Client: The target is the Asp23/Gls24 family envelope stress response protein from Sulfobacillus harzensis: MEKRTEWGQTIIHDEVLAALASRAALSVPGVVQMSQHGLADNLNSLVRHDILARGVRVDESGDGHYDVDLFLMVQYGVKIAQVGRQVADRVNQALKEAVGSYPDHIGIHVEGVRTIEN

The starting binder is a nanobody: QVQLVESGGGLVQAGGSLRLSCAASGSTFSLYNMGWYRQAPGKQRDFLAVIDTDGVRVYADSVKGRFTISRDNAKNTAYLQMNSLKVEDTAVYYCAASLEVTDDFDYWGQGTQVTVSS

Predicted complex (target, then binder):
């Protein structure tokens, strides 16, 4: 991702965007951890190790446009659509602050459900 | 109030793909969050995905990364692209709509049958 500054262009790598999105998602009540399972289907073609470990996929389409997909595990009993929207809201804010633009689309992929106590 | 009609269901071989459409009428489509559910015989209705008015997409764990929800506001239509279909995906698929992001949708289509054969 390229961002103009008063010193010229700054390149913001997808791994930084993935880290920001991951941290935002983990701050949402009901999100337990990030998941690599959905990203494993694409392991051989595209994904750096650190992006894979964060459960975030960033797809740039040029001119400051990009899509983000998050893969995560939620606590048993949560309302998936509502938790997913809360995740999207926090990720949108974090990415807007970092690169100056919102993603065109955010996909939230619940990969499984866990009981925190066990 | 909105009326929803699903189409695109049918018989498909395992490993195949199918795209379901949900045509909306009788209200302003762009104001609605759109969702897809399925129900196999003898089972509870299963949430699959929702796309909100801002284009945020949330997928349930049962999707396993194989389905993609989308919308086209100009055509008043929501879509579910289903790839890598398996016999266990056999069900009646329902389109749903609501004015609020929720796991309890207000409006429902009649459903379309999807049958995946070995």
């Amino acid at each position: 991702m390229e961002k103009r500054t008063e010193w010229g262009q700054t390149i913001i790598h997808d791994e930084v965007l993935a880290a920001l999105a991951s941290r935002a998602a983990l701050s949402v009540p009901g999100v337990v951890q990030m998941s690599q399972h959905g990203l494993a289907d694409n392991l051989n073609s595209l994904v750096r190790h650190d992006i894979l470990a964060r459960g975030v996929r960033v797809d740039e389409s040029g001119d400051g446009h990009y899509d983000v997909d998050l893969f995560l595990m939620v606590q048993y009993g949560v309302k998936i659509a509502q938790v997913g929207r809360q995740v999207a809201d926090r990720v949108n804010q974090a990415l807007k602050e970092a690169v100056g633009s919102y993603p065109d689309h955010i996909g939230i992929h619940v990969e499984g459900v866990r009981t925190i106590e066990n | 109030q909105v009326q929803l009609v699903e189409s695109g269901g049918g018989l498909v071989q395992a490993g195949g793909s199918l795209r379901l459409s949900c045509a909306a009428s009788g209200s302003t489509f762009s104001l609605y969050n759109m969702g897809w559910y399925r129900q196999a015989p003898g089972k509870q209705r299963d949430f699959l995905a929702v796309i909100d008015t801002d284009g945020v997409r949330v997928y349930a764990d049962s999707v396993k990364g194989r389905f993609t929800i989308s919308r086209d506001n100009a055509k008043n239509t929501a879509y579910l692209q289903m790839n890598s279909l398996k016999v266990e995906d056999t069900a009646v698929y329902y389109c749903a709509a609501s004015l609020e992001v929720t796991d309890d949708f207000d409006y429902w289509g009649q459903g379309t049958q999807v049958t995946v054969s070995s």

How does it sit?

Consultant: All structures and binding effects here are predictions, not measurements. With each chain numbered sequentially, binder Arg57, Tyr59 and Asp61 pair backbones with the target's strand at Ile106, Ile108 and Val110. Binder Phe47, Val50, Val56 and Val58 cover the neighboring helix, whose Arg85 forms salt bridges with binder Asp52 and Asp54. From CDR3, Asp103 hydrogen-bonds to that helix's backbone. Each candidate is compared with the template, the best design so far.

Client: How would Gly55Arg/Arg57Thr fare?

Consultant: Likely better, so it becomes the template. Arg55 reaches target His105. Thr57 gives up the salt bridge to target Asp69 but keeps the backbone pairing, suggesting that bridge is dispensable.

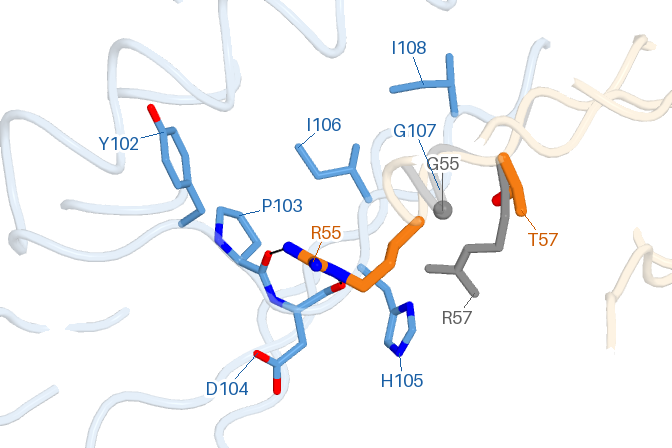
Arg57Thr and Gly55Arg near target His105 and Ile106, with old side chains gray, new ones orange and target residues blue. These views use one predicted model apiece and draw its polar contacts as dashes; the text goes by what most predictions agree on, which may be fewer bonds.

Client: Where does Thr57Asp/Tyr59Asn land?

Consultant: Far below the template, as predicted. The pair adds hydrogen bonds to target His105 and His109, but binder Asp61 stops packing against target Val110. New polar bonds may not repay the loss of an aromatic ring and the cost of stripping water from a carboxylate.

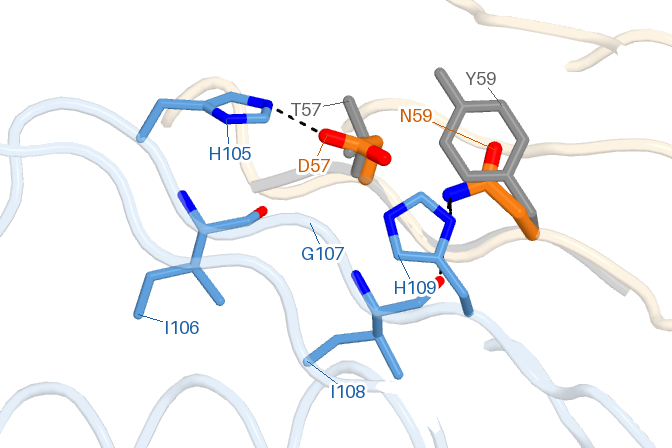
Tyr59Asn and Thr57Asp along target His105 to His109.

Client: Is Arg55Thr/Asp103Met likely to be harmful?

Consultant: No, likely beneficial, and both carry forward. Thr55 trades contact with target His105 for a backbone bond to Ile106, perhaps extending the strand pairing. Met103 abandons aspartate's bonds to the helix backbone and lies across target Ala81, Gln82 and Arg85. Binder Asp104 gains a salt bridge to target Lys79, while binder Asp54 loses its own. Neither mutation can be credited alone.

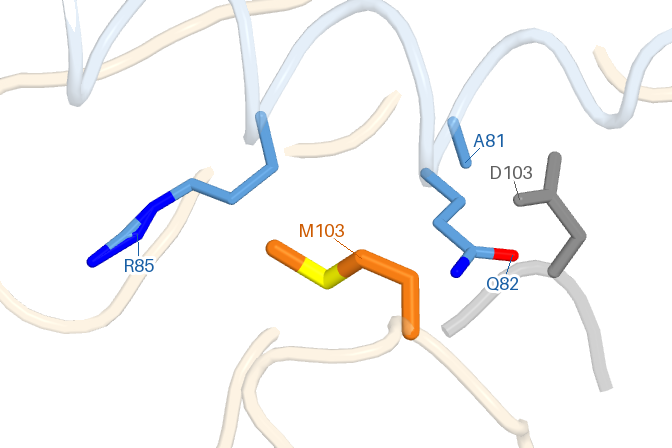
Asp103Met beside target Ala81, Gln82 and Arg85, with the old binder laid onto the new pose.

Client: How would you describe the impact of Thr57Gln/Tyr59Gly?

Consultant: Strongly negative, most likely, with no reliable binding pose. Both positions previously paired with the target strand. Glycine removes the ring resting on target His109 and makes the backbone more flexible, which could undo that pairing.

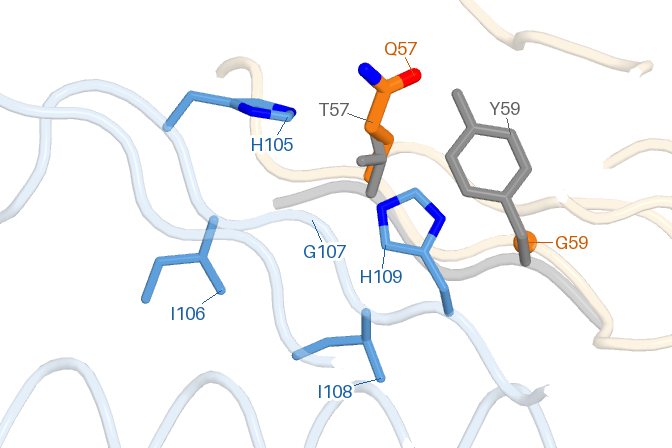
Thr57Gln and Tyr59Gly by target His105 to His109, with the variant laid onto the earlier pose.

Client: Suppose Asp52Glu/Thr57Ser/Thr102Asn were introduced. What happens to binding?

Consultant: It would probably weaken greatly. Glu52 still bridges to target Arg85, and binder position 102 stays peripheral. Ser57 loses threonine's contacts with target His105, while binder Thr55 loses its backbone bond to Ile106 and Met103 its bond to Lys79. Serine favors strands less than threonine does, which may contribute.

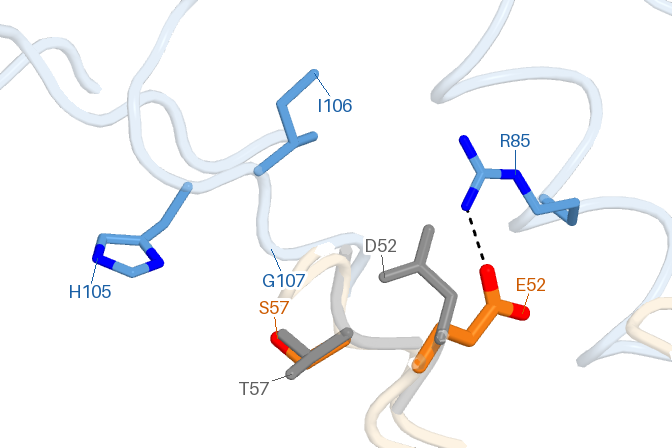
Thr57Ser and Asp52Glu with target Arg85, His105 and Ile106.

Client: How would the binder fare with Leu31Ser/Asp52Tyr/Met103Asp?

Consultant: Likely better, making this the new template. Tyr52 replaces a salt bridge with packing against target Arg85 and a hydrogen bond to Ala81's backbone, while binder Asp54 resumes bridging to Arg85. The restored Asp103 bonds to the backbone of target Ile80, Ala81 and Gln82, plausibly capping the helix, whose first turn offers free NH groups. Binder position 31 makes no lasting contact either way, and Thr55 loses its backbone bond.

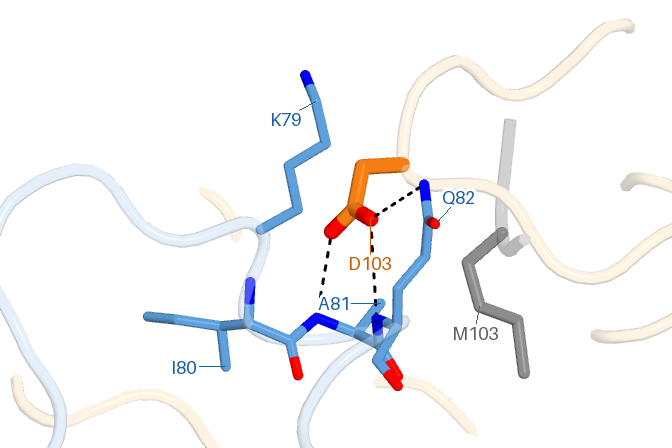
Met103Asp at target Lys79 to Gln82, with the old binder laid onto the new pose.

Client: Where does Thr57Phe/Val58Tyr/Val101Trp land?

Consultant: Far below the template in the predictions, without a dependable pose. Binder Val58 was nestled among target Ile80, Gly84 and Ile108, where a ring may not fit. Added bulk at 57 on the strand, or at 101 against target Gln82 and Arg85, could also be responsible.

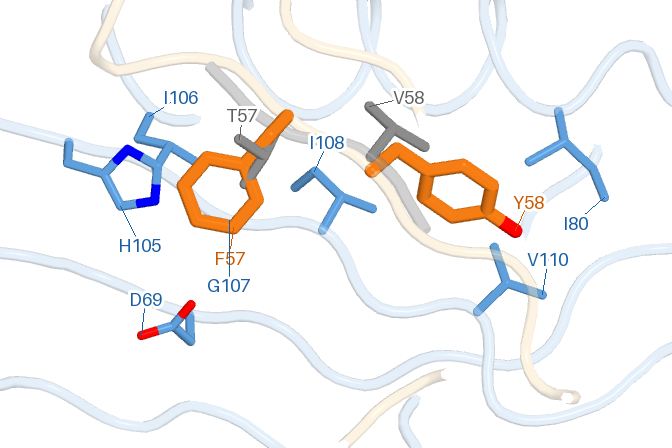
Val58Tyr and Thr57Phe near target Ile80 and Ile108, with the variant laid onto the earlier pose.

Client: Is Thr55Gly/Asp103Asn likely to hurt?

Consultant: Yes, likely very harmful. Thr55 only grazed the target, and Gly55 makes no lasting contact. Asn103 keeps its bond to target Ala81's backbone but loses those to Ile80 and Gln82, and binder Val50 and Val58 lose some helix packing. A neutral amide may suit the helix's partially positive end less well than a carboxylate.

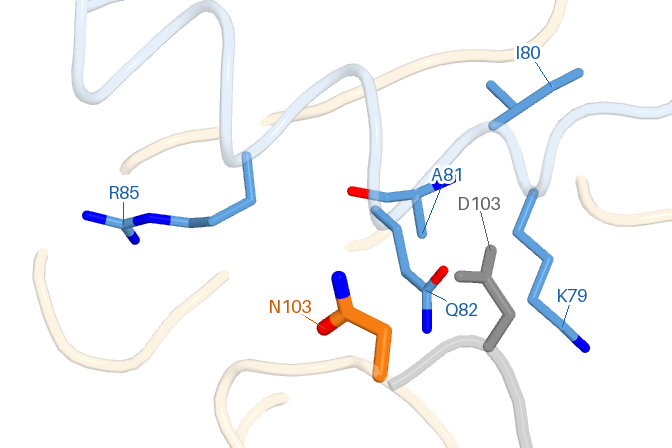
Asp103Asn beside target Lys79 to Gln82 and Arg85.

Client: What is the impact of Tyr52Asp/Thr55Gly/Val101Ser?

Consultant: Very negative, most likely. Asp52 merely brushes target Arg85, Ser101 lets go of the helix, and Gly55 stays marginal. Binder Asp54 and Val56 also lose their hold on Arg85, so the cluster around that arginine seems to unravel together.

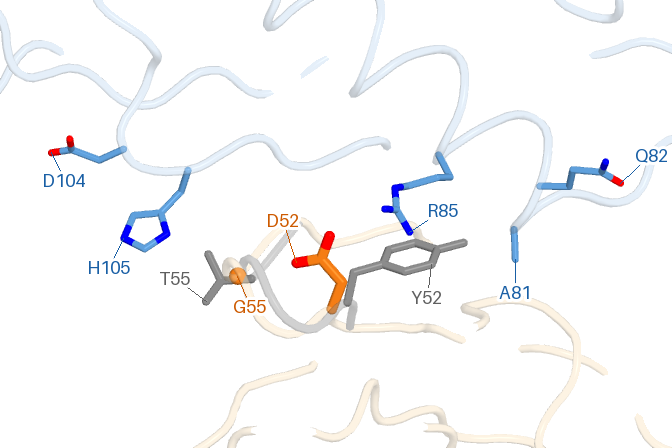
Thr55Gly and Tyr52Asp with target Ala81, Arg85 and His105.

Client: Suppose Thr55Asp/Asp103Ser went in?

Consultant: Binding would probably weaken sharply, and no convincing pose emerges. Serine may be too short to replace aspartate's bonds to the helix, while Asp55 could put a negative charge near the target's Asp104.

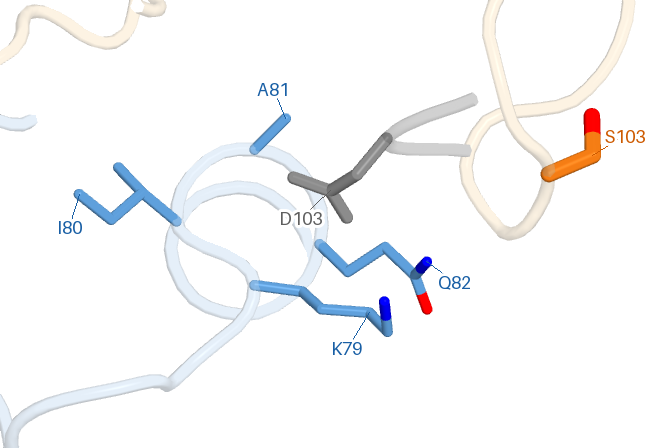
Asp103Ser by target Lys79 to Gln82, with the variant laid onto the earlier pose.

Client: How would Tyr59Gln/Asp103Ser fare?

Consultant: Likely worse. Gln59 keeps the strand pairing but swaps packing on target His109 for a hydrogen bond. Ser103 loses its grip on the helix, and binder Asp61 comes close to the like-charged target Glu111. A pose survives here, so Ser103 need not abolish docking.

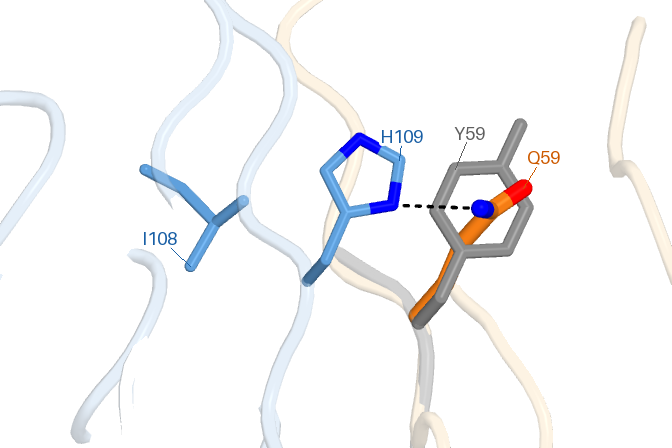
Tyr59Gln beside target Ile108 and His109.

Client: Where does Tyr52Asp/Val56Phe/Asp103Asn land?

Consultant: Its predicted place is far below the template, with no trustworthy pose. All the replaced residues touched the target helix. Phe56 may crowd target Arg85 and Ala88, though the other mutations also appear in earlier poor candidates.

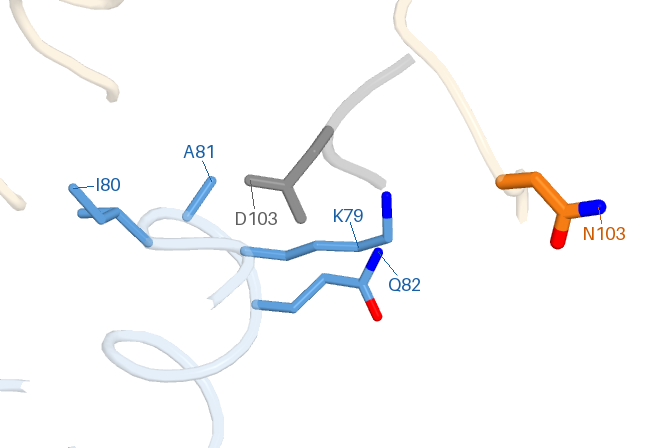
Asp103Asn at target Lys79 to Gln82, with the variant laid onto the earlier pose.

Client: Is Thr55Gln/Val56Leu likely to be harmful?

Consultant: Yes, likely harmful. Gln55 reaches target His105, and Leu56 adds Ile106 to valine's contacts with Arg85 and Ala88. These extra contacts don't explain the decline.

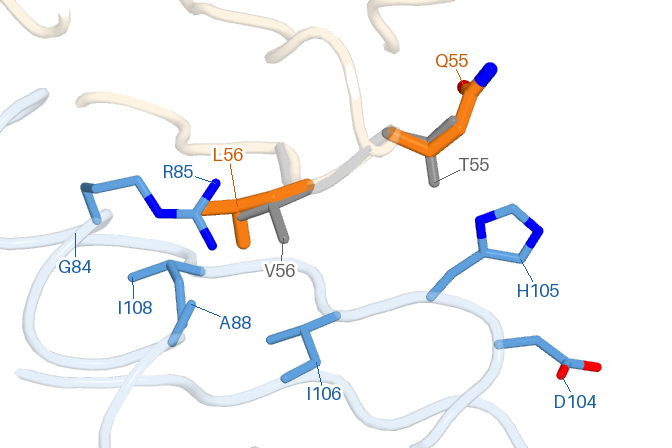
Val56Leu and Thr55Gln with target Arg85, Ala88, His105 and Ile106.

Client: How would you describe the impact of Tyr52Pro/Thr55Phe?

Consultant: Severely negative, most likely, and the docking becomes uncertain. Proline cannot reproduce tyrosine's hydrogen bond to target Ala81 and may distort CDR2. Phe55 adds bulk where threonine hardly met the target.

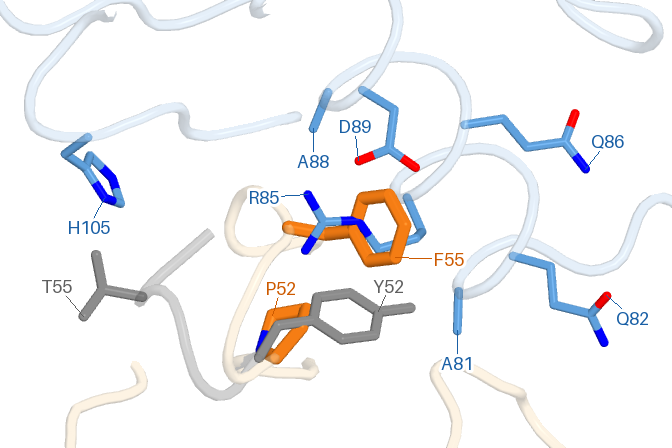
Thr55Phe and Tyr52Pro near target Ala81, Arg85 and His105, with the variant laid onto the earlier pose.

Client: Suppose Thr57Ala/Tyr59Asn were introduced?

Consultant: Binding would probably weaken. Backbone pairing persists and Asn59 adds a bond to target Ile108's backbone, but binder Asp61 stops packing against target Val110. That loss accompanies both Asn59 candidates, hinting that tyrosine helps seat this end of the strand.

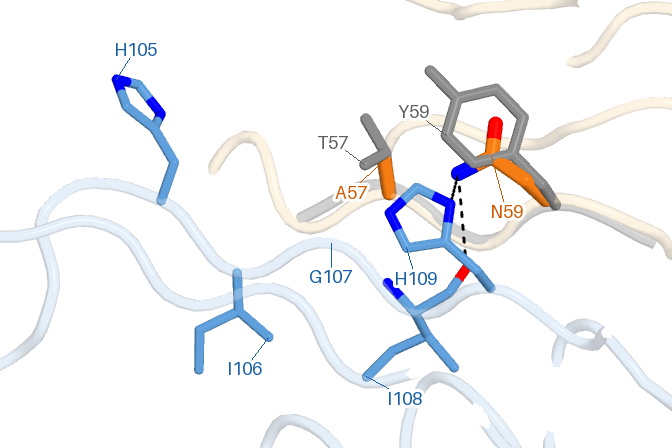
Tyr59Asn and Thr57Ala along target His105 to His109.

Client: How would Val50Thr/Tyr52Arg/Tyr59Phe fare?

Consultant: Likely far worse, and in a different pose. Thr50 and Arg52 leave target Ala81 and only skim Gln33 and Val32, while Phe59 moves from the usual strand to target Thr115 and Glu117. Repulsion between Arg52 and target Arg85 is one possible cause.

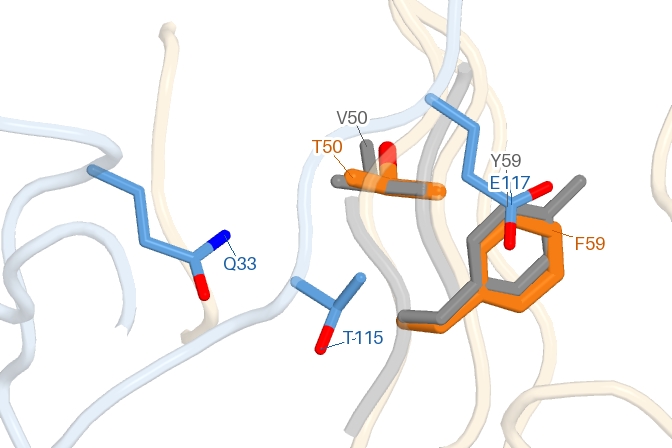
Tyr59Phe and Val50Thr with target Gln33, Thr115 and Glu117, with the old binder laid onto the new pose.

Client: Which design comes out best overall?

Consultant: The template carrying Leu31Ser/Asp52Tyr/Gly55Thr/Arg57Thr relative to the start, with Asp103 restored. It is predicted to bind far better than the starting design, and its modelled interface is confident.

Its sequence is: QVQLVESGGGLVQAGGSLRLSCAASGSTFSSYNMGWYRQAPGKQRDFLAVIYTDTVTVYADSVKGRFTISRDNAKNTAYLQMNSLKVEDTAVYYCAASLEVTDDFDYWGQGTQVTVSS

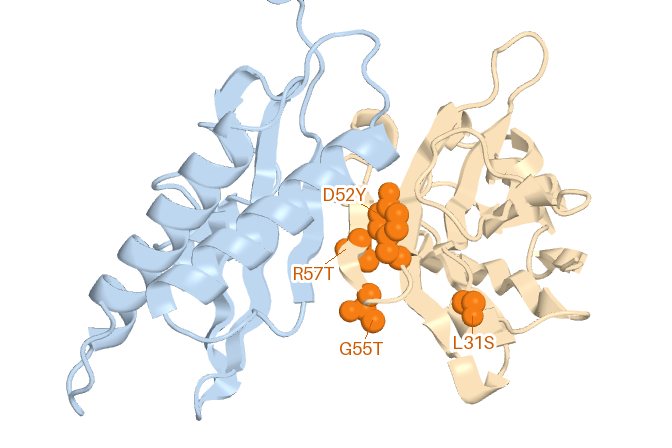
The whole final complex, with the target pale blue, the binder pale orange and side chains that differ from the start as orange spheres.

Client: What does this target want from a binder?

Consultant: The predictions favor backbone pairing with target Ile106, Ile108 and Val110 through binder positions 57, 59 and 61, with strand-friendly threonine at 57 and tyrosine at 59 against target His109. Over the helix, they favor Phe47 and compact valines at binder positions 50, 56, 58 and 101. Target Arg85 appears best served by binder Tyr52 packing against it and Asp54 supplying the opposite charge. Binder Asp103 suits the helix's first turn, although methionine there also features in an improved candidate.

The predictions disfavor bulkier residues at binder positions 56 to 58, glycine or polar amides at 59, proline or arginine at 52, and serine or asparagine at 103. Because the mutations always come in groups, these preferences are inferences, and added contacts alone do not ensure better predicted binding.